Engineer: What surface does the binder cover on this GntR family transcriptional regulator from Xanthomonadaceae? The binder is an 84-residue minibinder.

Target sequence: MLRLQISEASHTPKATQVVNGIKAAVFAGQLKAGDRLPSVRDAADLWKVPKDIVARAYKTLLRENVVQDTDDRGPLPRYIVSETVHIPAQAEREQKMDGLVTAMVAQARKLGFSVEEIESASVRVLAKLIASKRKKKATV

Starting binder: SEGEIQARKARLQSTIDSLREQLAWLGSHAKAQDIKDRVQELRDALDELEEENNKPDGDLDYVAEALFTVRVIITLLQIRVANQ

Here is the predicted structure of the unmutated complex.
Amino acid sequence: MLRLQISEASHTPKATQVVNGIKAAVFAGQLKAGDRLPSVRDAADLWKVPKDIVARAYKTLLRENVVQDTDDRGPLPRYIVSETVHIPAQAEREQKMDGLVTAMVAQARKLGFSVEEIESASVRVLAKLIASKRKKKATV
Amino acid sequence: SEGEIQARKARLQSTIDSLREQLAWLGSHAKAQDIKDRVQELRDALDELEEENNKPDGDLDYVAEALFTVRVIITLLQIRVANQ
């Protein structure tokens, strides 16, 4: 039985926490290709989150090909870990990326920058990247 | 190889889709108008990045670099929404 700890105190949306938890379980080998996920209803009860949050998370996992819809009308839950899942590398990449972002924000906070200052700087960086790309496109 | 390029585009598209879901959450939960305005700006940026990712000769390093920056901004907005 897959158990996820979903935090109300986390700044990460609950649907994203569910997505990340399932990806981590696949990465750790706790869930294998072909393993059934709990139904949306059962997962909502088990993880103490609203059904619409679970449904949203499962939709993301379907879109990313982590999960497949078996379209099974029997008594078994219809969603399985994708038979073609490549999750150990992809989940690890996503976890590493999340860690890098978190670490960068934490370092800026340690230097005394506020959340708002880090946000403003990040927005300026994004604007420069887009502007630089548009300039290169215009000269080609 | 073509296979590696298509795989990379698929991963970048998955990131775009995930960030759109996070932006949708921010848009529905944010109280401050400046956050809502920022969410819309980021949606527009993701549209541009998706267009680039779809080009046969798209600059995927640029897409990846810009998506990382969008992730940073979303993280900061999520912190602000959590503290509102």

Analyst: It covers a helical surface toward the target's C-terminus. The target's Met97, Val101, Val105, Val115, Leu126 and Leu129 form a nonpolar stretch, bordered by acidic Glu94, Asp98 and Glu119 and basic Lys133 and Arg134. The binder's third helix lies along it, with the second helix alongside. All structures and binding outcomes here are computer predictions, not measurements.

Engineer: Each step makes replacements in the incumbent, the best binder so far. Should I expect T69V to leave binding intact, or change it?

Analyst: Change it for the better, by prediction. Binder position 69, in the third helix, rests against the target's Ser122, Val125 and Leu126 before and after. Valine keeps threonine's shape but trades a hydroxyl for a methyl, which probably suits these mostly nonpolar neighbors. T69V joins the incumbent.

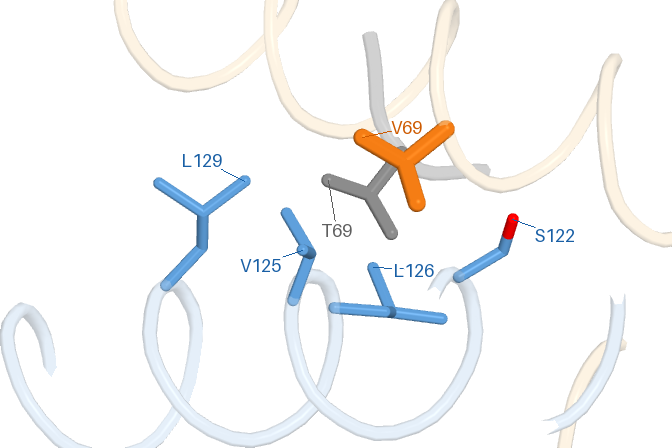
T69V beside the target's Ser122, Val125, Leu126 and Leu129, with the old side chain gray, the new one orange and target residues blue. Only one of the repeated predictions is pictured each time, with dashes for its possible hydrogen bonds; the description keeps to bonds found in a majority of the models.

Engineer: Is E48N harmful or helpful to the complex?

Analyst: Harmful, in the model. The binder's Glu48, in the second helix, forms a salt bridge with the target's Arg134. Asparagine is shorter and uncharged and makes no lasting contact, so either reach or charge could explain the loss. Glutamate stays.

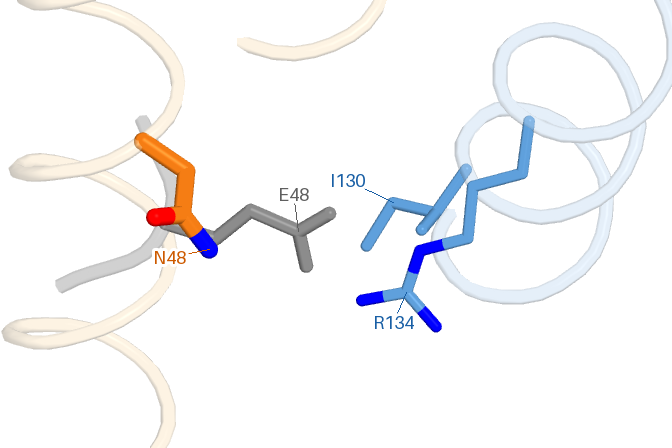
E48N with the target's Ile130 and Arg134.

Engineer: Does R71L help or hurt?

Analyst: It is predicted to hurt badly. The binder's Arg71, in the third helix, pairs with the target's Glu94 and Asp98 while lying against Met97 and Val101. With leucine, the binder has no reliable placement. Leucine offers nonpolar surface but nothing for the acids, which is the likely problem. Arginine stays.

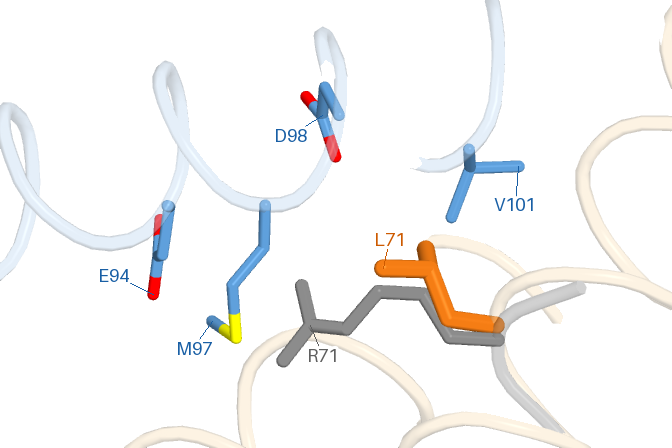
R71L with the target's Glu94, Met97, Asp98 and Val101.

Engineer: Should I expect L76I to change binding?

Analyst: No, predicted binding stays about the same. The binder's Leu76, further along that helix, nestles among the target's Val105, Val115, Ile118 and Glu119, and isoleucine touches the same residues. The site seems to accept either branching pattern. The incumbent keeps leucine.

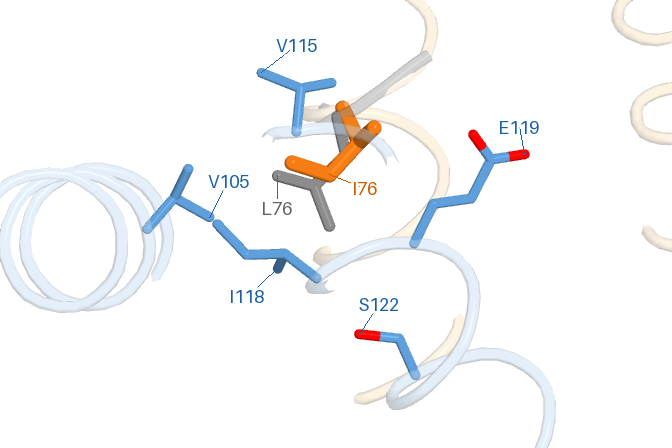
L76I with the target's Val105, Val115, Ile118 and Glu119.

Engineer: Is E48Q harmful or helpful?

Analyst: Harmful, as computed, so it is dropped. Glutamine has glutamate's length and still reaches the target's Arg134, but with a hydrogen bond in place of the salt bridge. Since both neutral amides fare worse, the negative charge appears to be what matters.

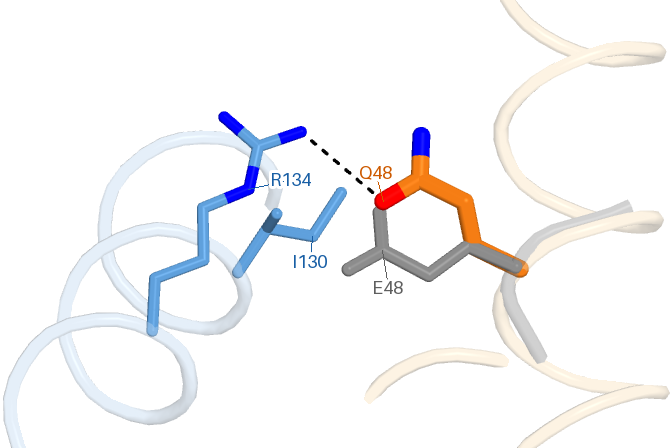
E48Q with the target's Ile130 and Arg134.

Engineer: Does V70I help or hurt?

Analyst: Neither, the prediction says. Valine and isoleucine at this third-helix position both lean on the target's Leu126. The extra carbon fits but finds no new partner, and the incumbent keeps valine.

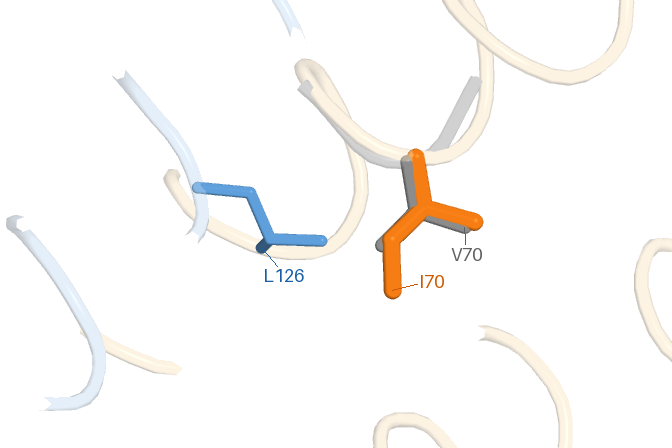
V70I with the target's Leu126.

Engineer: Should I expect T15H to leave binding intact?

Analyst: No, expect a large change for the worse. The binder's Thr15, in the first helix, sits against the target's Glu94 and hydrogen-bonds to it. Histidine only grazes the target's Gln90 and Glu94, and the binder's Arg11 stops packing against the target's Arg93. The bulkier ring probably cannot reproduce the hydroxyl's close fit. Threonine stays.

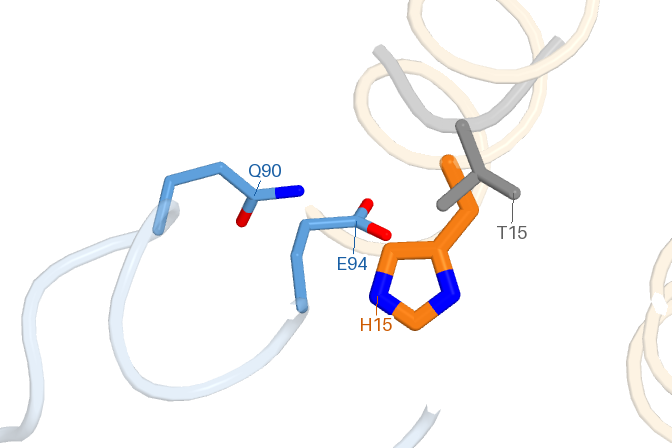
T15H with the target's Gln90 and Glu94.

Engineer: Is L76K harmful or helpful?

Analyst: Very harmful in the model, which no longer settles on a binding position. Lysine might seem a partner for the target's Glu119, but leucine here also contacts the target's Val105, Val115 and Ile118. Burying a charge among them is probably costly, so leucine remains.

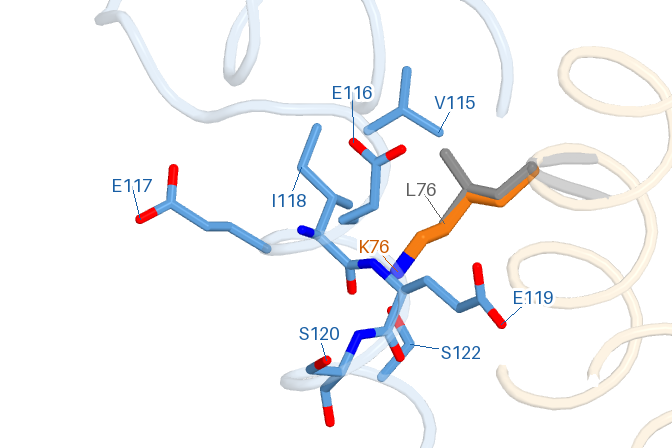
L76K laid onto the earlier design's pose, with target residues including Val115, Ile118 and Glu119.

Engineer: Does I73H+L76K help or hurt?

Analyst: It hurts predicted binding severely and is discarded. The binder's Ile73, in the third helix, ordinarily meets the target's Ser122, Val123 and Leu126, but this variant has no dependable pose. L76K does that much alone, so the effect of histidine is unknown.

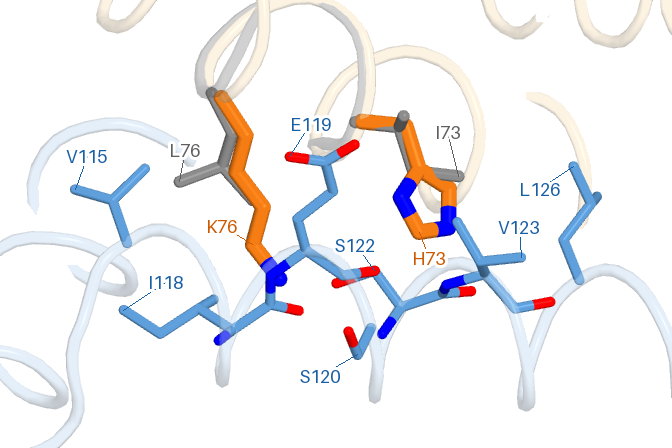
I73H+L76K laid onto the earlier design's pose, with target residues including Val115, Ile118, Ser122, Val123 and Leu126.

Engineer: Should I expect E52D+I79V to change binding?

Analyst: Yes, for the worse, by prediction. The binder's Glu52, in the second helix, packs and pairs with the target's Lys133, whereas aspartate pairs with Lys137 instead. The binder's Ile79, in the third helix, brushes the target's Val105 and Val115, and valine loses that touch. The binder's Arg80 also stops packing against the target's Val115. Either shortened side chain could be responsible, and neither is kept.

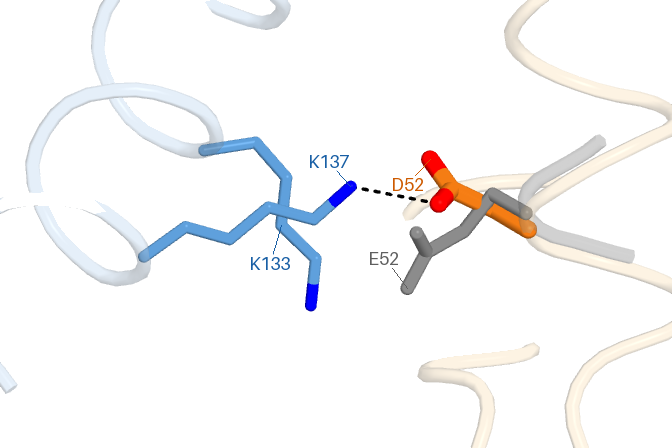
E52D with the target's Lys133 and Lys137.

Engineer: Is A45V+T75Y harmful or helpful?

Analyst: Helpful, as modelled, and both join the incumbent. In the binder's second helix, Ala45 hardly reaches the target's Leu126 and Ile130, while valine sits firmly against both. In the third, Thr75 contacts only the target's Val101, while tyrosine also covers Thr102 and Val105. The binder's Ile79 now packs against the target's Val115, though binder Arg71 leaves target Val101. Fuller coverage of nonpolar surface probably explains the gain, but the credit cannot be divided.

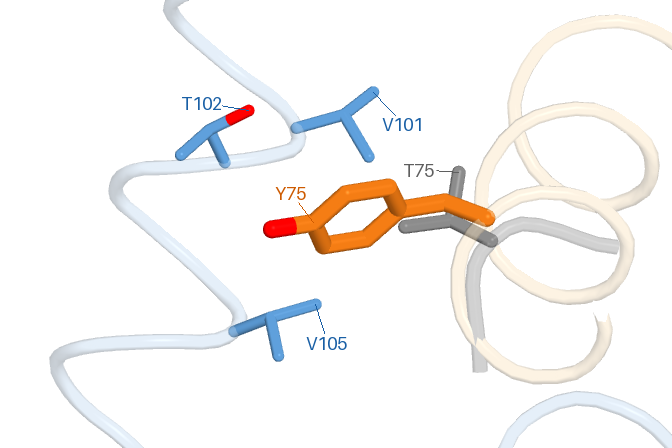
T75Y with the target's Val101, Thr102 and Val105.

Engineer: Does G3A+A32P help or hurt?

Analyst: Neither, in the prediction, so neither is adopted. Binder position 3, in the first helix, and position 32, in a loop, have no stable target contact before or after. The binder's Arg71 regains the target's Val101 and binder Ile79 loses target Val115, with no evident net effect.

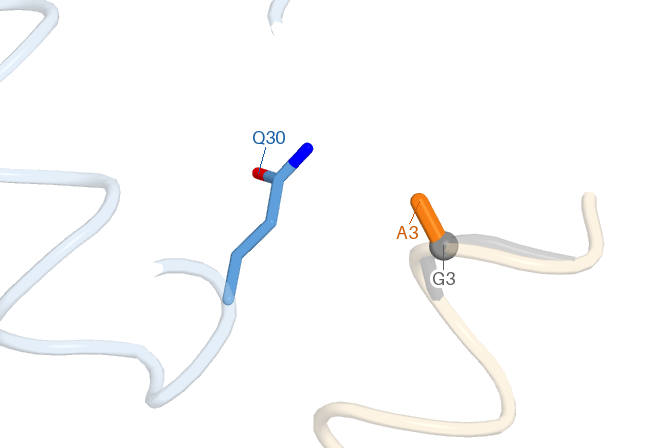
G3A with the target's Gln30, the old binder laid onto the new pose.

Engineer: Should I expect G3A+S14A to leave binding intact?

Analyst: Yes, about intact as computed. Binder position 3 still has no steady partner. The binder's Ser14, in the first helix, skims the target's Gln90, and alanine sits more closely against it without apparent benefit. The incumbent is unchanged.

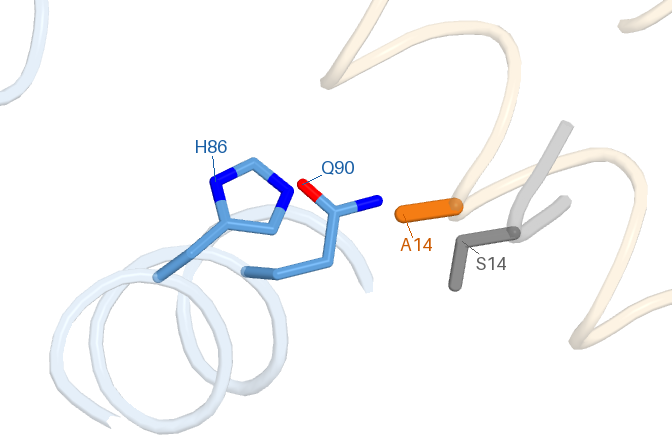
S14A with the target's His86 and Gln90.

Engineer: Is E41Q harmful or helpful?

Analyst: Roughly neutral in the model, and it is not kept. Neither side chain at this second-helix position holds a target contact. The same replacement is costly at binder position 48, presumably because that charge has a partner.

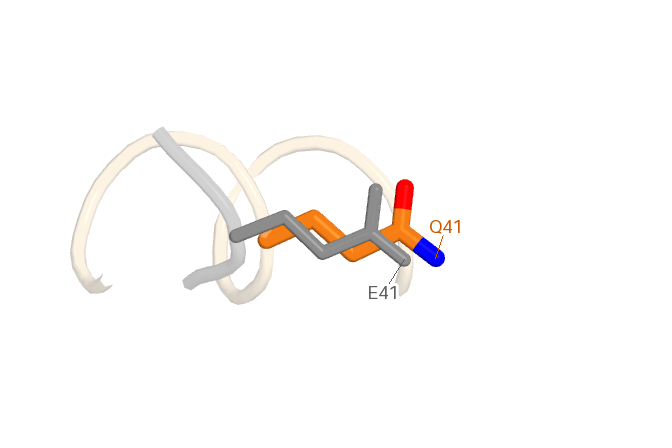
E41Q, with no target residue close enough to draw.

Engineer: Does G3A alone help or hurt?

Analyst: Neither, by prediction. Alanine generally suits helices better than glycine, but neither engages the target steadily here. Binder Arg71 again gains target Val101 as binder Ile79 loses target Val115. Glycine stays.

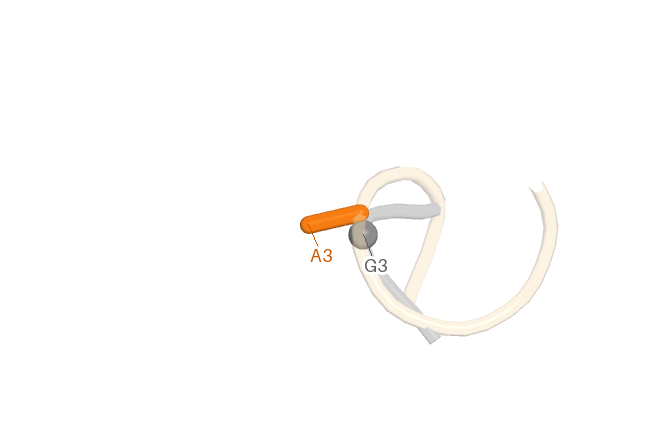
G3A, the old binder laid onto the new pose, with no target residue near enough to show.

Engineer: Should I expect S14A alone to change binding?

Analyst: Yes, predicted binding becomes far worse, so serine stays. Alanine loses the faint touch with the target's Gln90, and the binder shifts. Its Ile16 now meets the target's Leu126 and Ala127, and its Arg20 meets the target's Val123. The hydrogen bond from binder Thr15 to target Glu94 and the salt bridge from binder Arg38 to target Glu119 disappear. Serine's slight contact doesn't explain this, and the replacement is tolerated alongside G3A, so I would not call the hydroxyl essential.

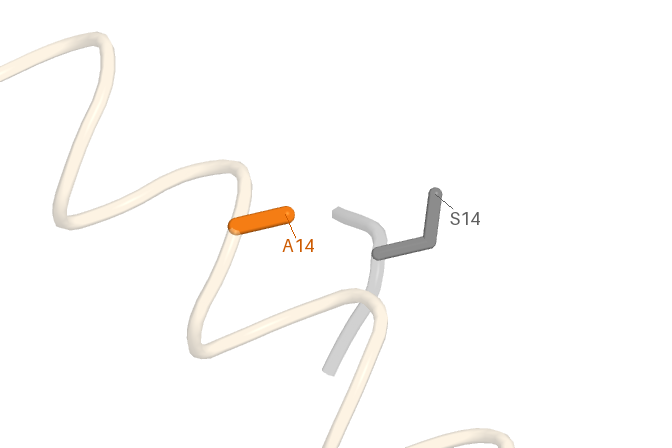
S14A, the old binder laid onto the new pose, with no target residue close enough to draw.

Engineer: Is E52K+L76G harmful or helpful?

Analyst: Very harmful, as predicted, and both are rejected. Lysine at binder position 52 gives up the salt bridge to the target's Lys133 and puts a positive charge near Lys137. Glycine at 76 vacates leucine's site, just brushing the target's Val115, against which binder Arg80 also stops packing. Binder Asp59 pairs with target Lys133 and binder Arg71 regains target Val101, without making up the loss. Repulsion and an empty pocket are both plausible causes.

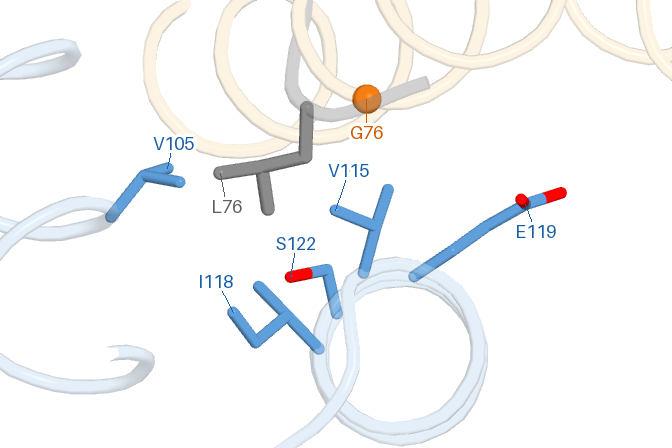
L76G with the target's Val105, Val115, Ile118 and Glu119.

Engineer: Does G3A+E41Q help or hurt?

Analyst: Neither, in the model. Both binder positions remain without steady target contacts, and the pair is as neutral as each replacement alone. The incumbent stands.

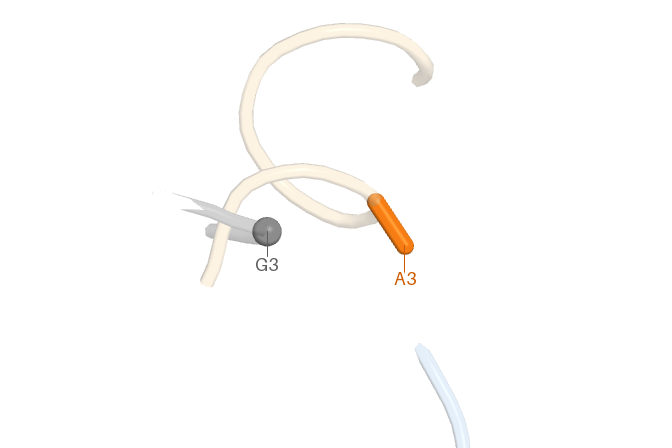
G3A, with no target residue within drawing range.

Engineer: Should I expect I79L to leave binding intact?

Analyst: No, expect it to be far worse. The binder's Ile79 rests on the target's Val115, but leucine holds no contact and the binder shifts. Its Leu12 now meets the target's Ile130, and its Ile16 meets the target's Leu126 and Ala127, while binder Thr15 and Arg38 lose their bonds to target Glu94 and Glu119. Branching may matter, but the local contact hardly explains so large a change, since the incumbent's pose can lose it without harm. Isoleucine stays.

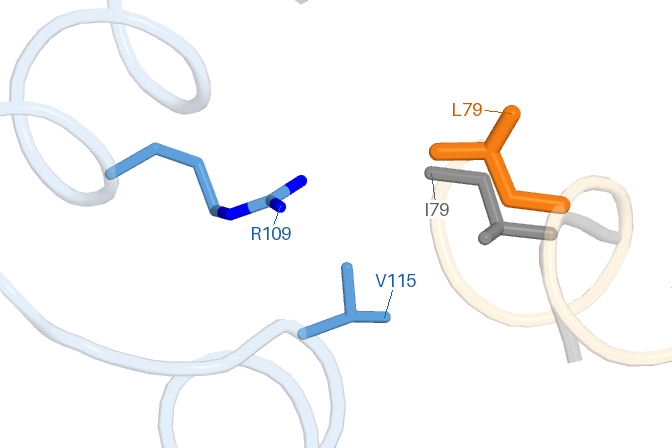
I79L with the target's Arg109 and Val115.

Engineer: Which design is best overall?

Analyst: The one carrying A45V+T69V+T75Y. Its predicted binding is far better than the starting binder's, and its interface is modelled with confidence.

Final binder: SEGEIQARKARLQSTIDSLREQLAWLGSHAKAQDIKDRVQELRDVLDELEEENNKPDGDLDYVAEALFVVRVIIYLLQIRVANQ

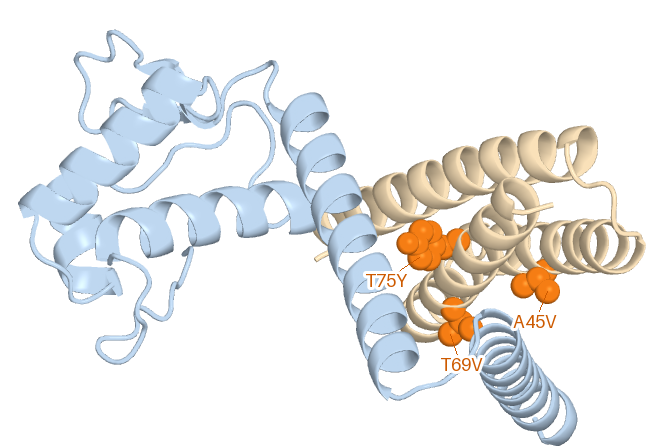
The final complex, with the target pale blue, the binder pale orange and side chains that differ from the start as orange spheres.

Engineer: What does this target want from a binder?

Analyst: The predictions favor a nonpolar third-helix face, with binder Phe68, Val72 and Ile73 against the target, valine over threonine at 69, leucine or isoleucine at 76, and isoleucine at 79. They also favor Val45 and Tyr75 together, covering the target's Leu126 and Ile130 on one side and Val101 through Val105 on the other.

Around that core, they favor matched polar partners: binder Arg71 for target Glu94 and Asp98, binder Glu48 for target Arg134, and binder Thr15 for target Glu94. Binder Glu52 pairs with target Lys133, and binder Arg38 and Arg80 with target Glu119, though none is varied alone. The replacements at binder positions 3, 32 and 41 offer no predicted gain. The predictions argue against removing the charge at 48 or 71, putting lysine at 76 or histidine at 15, and assuming that small changes at 14 or 79 are safe.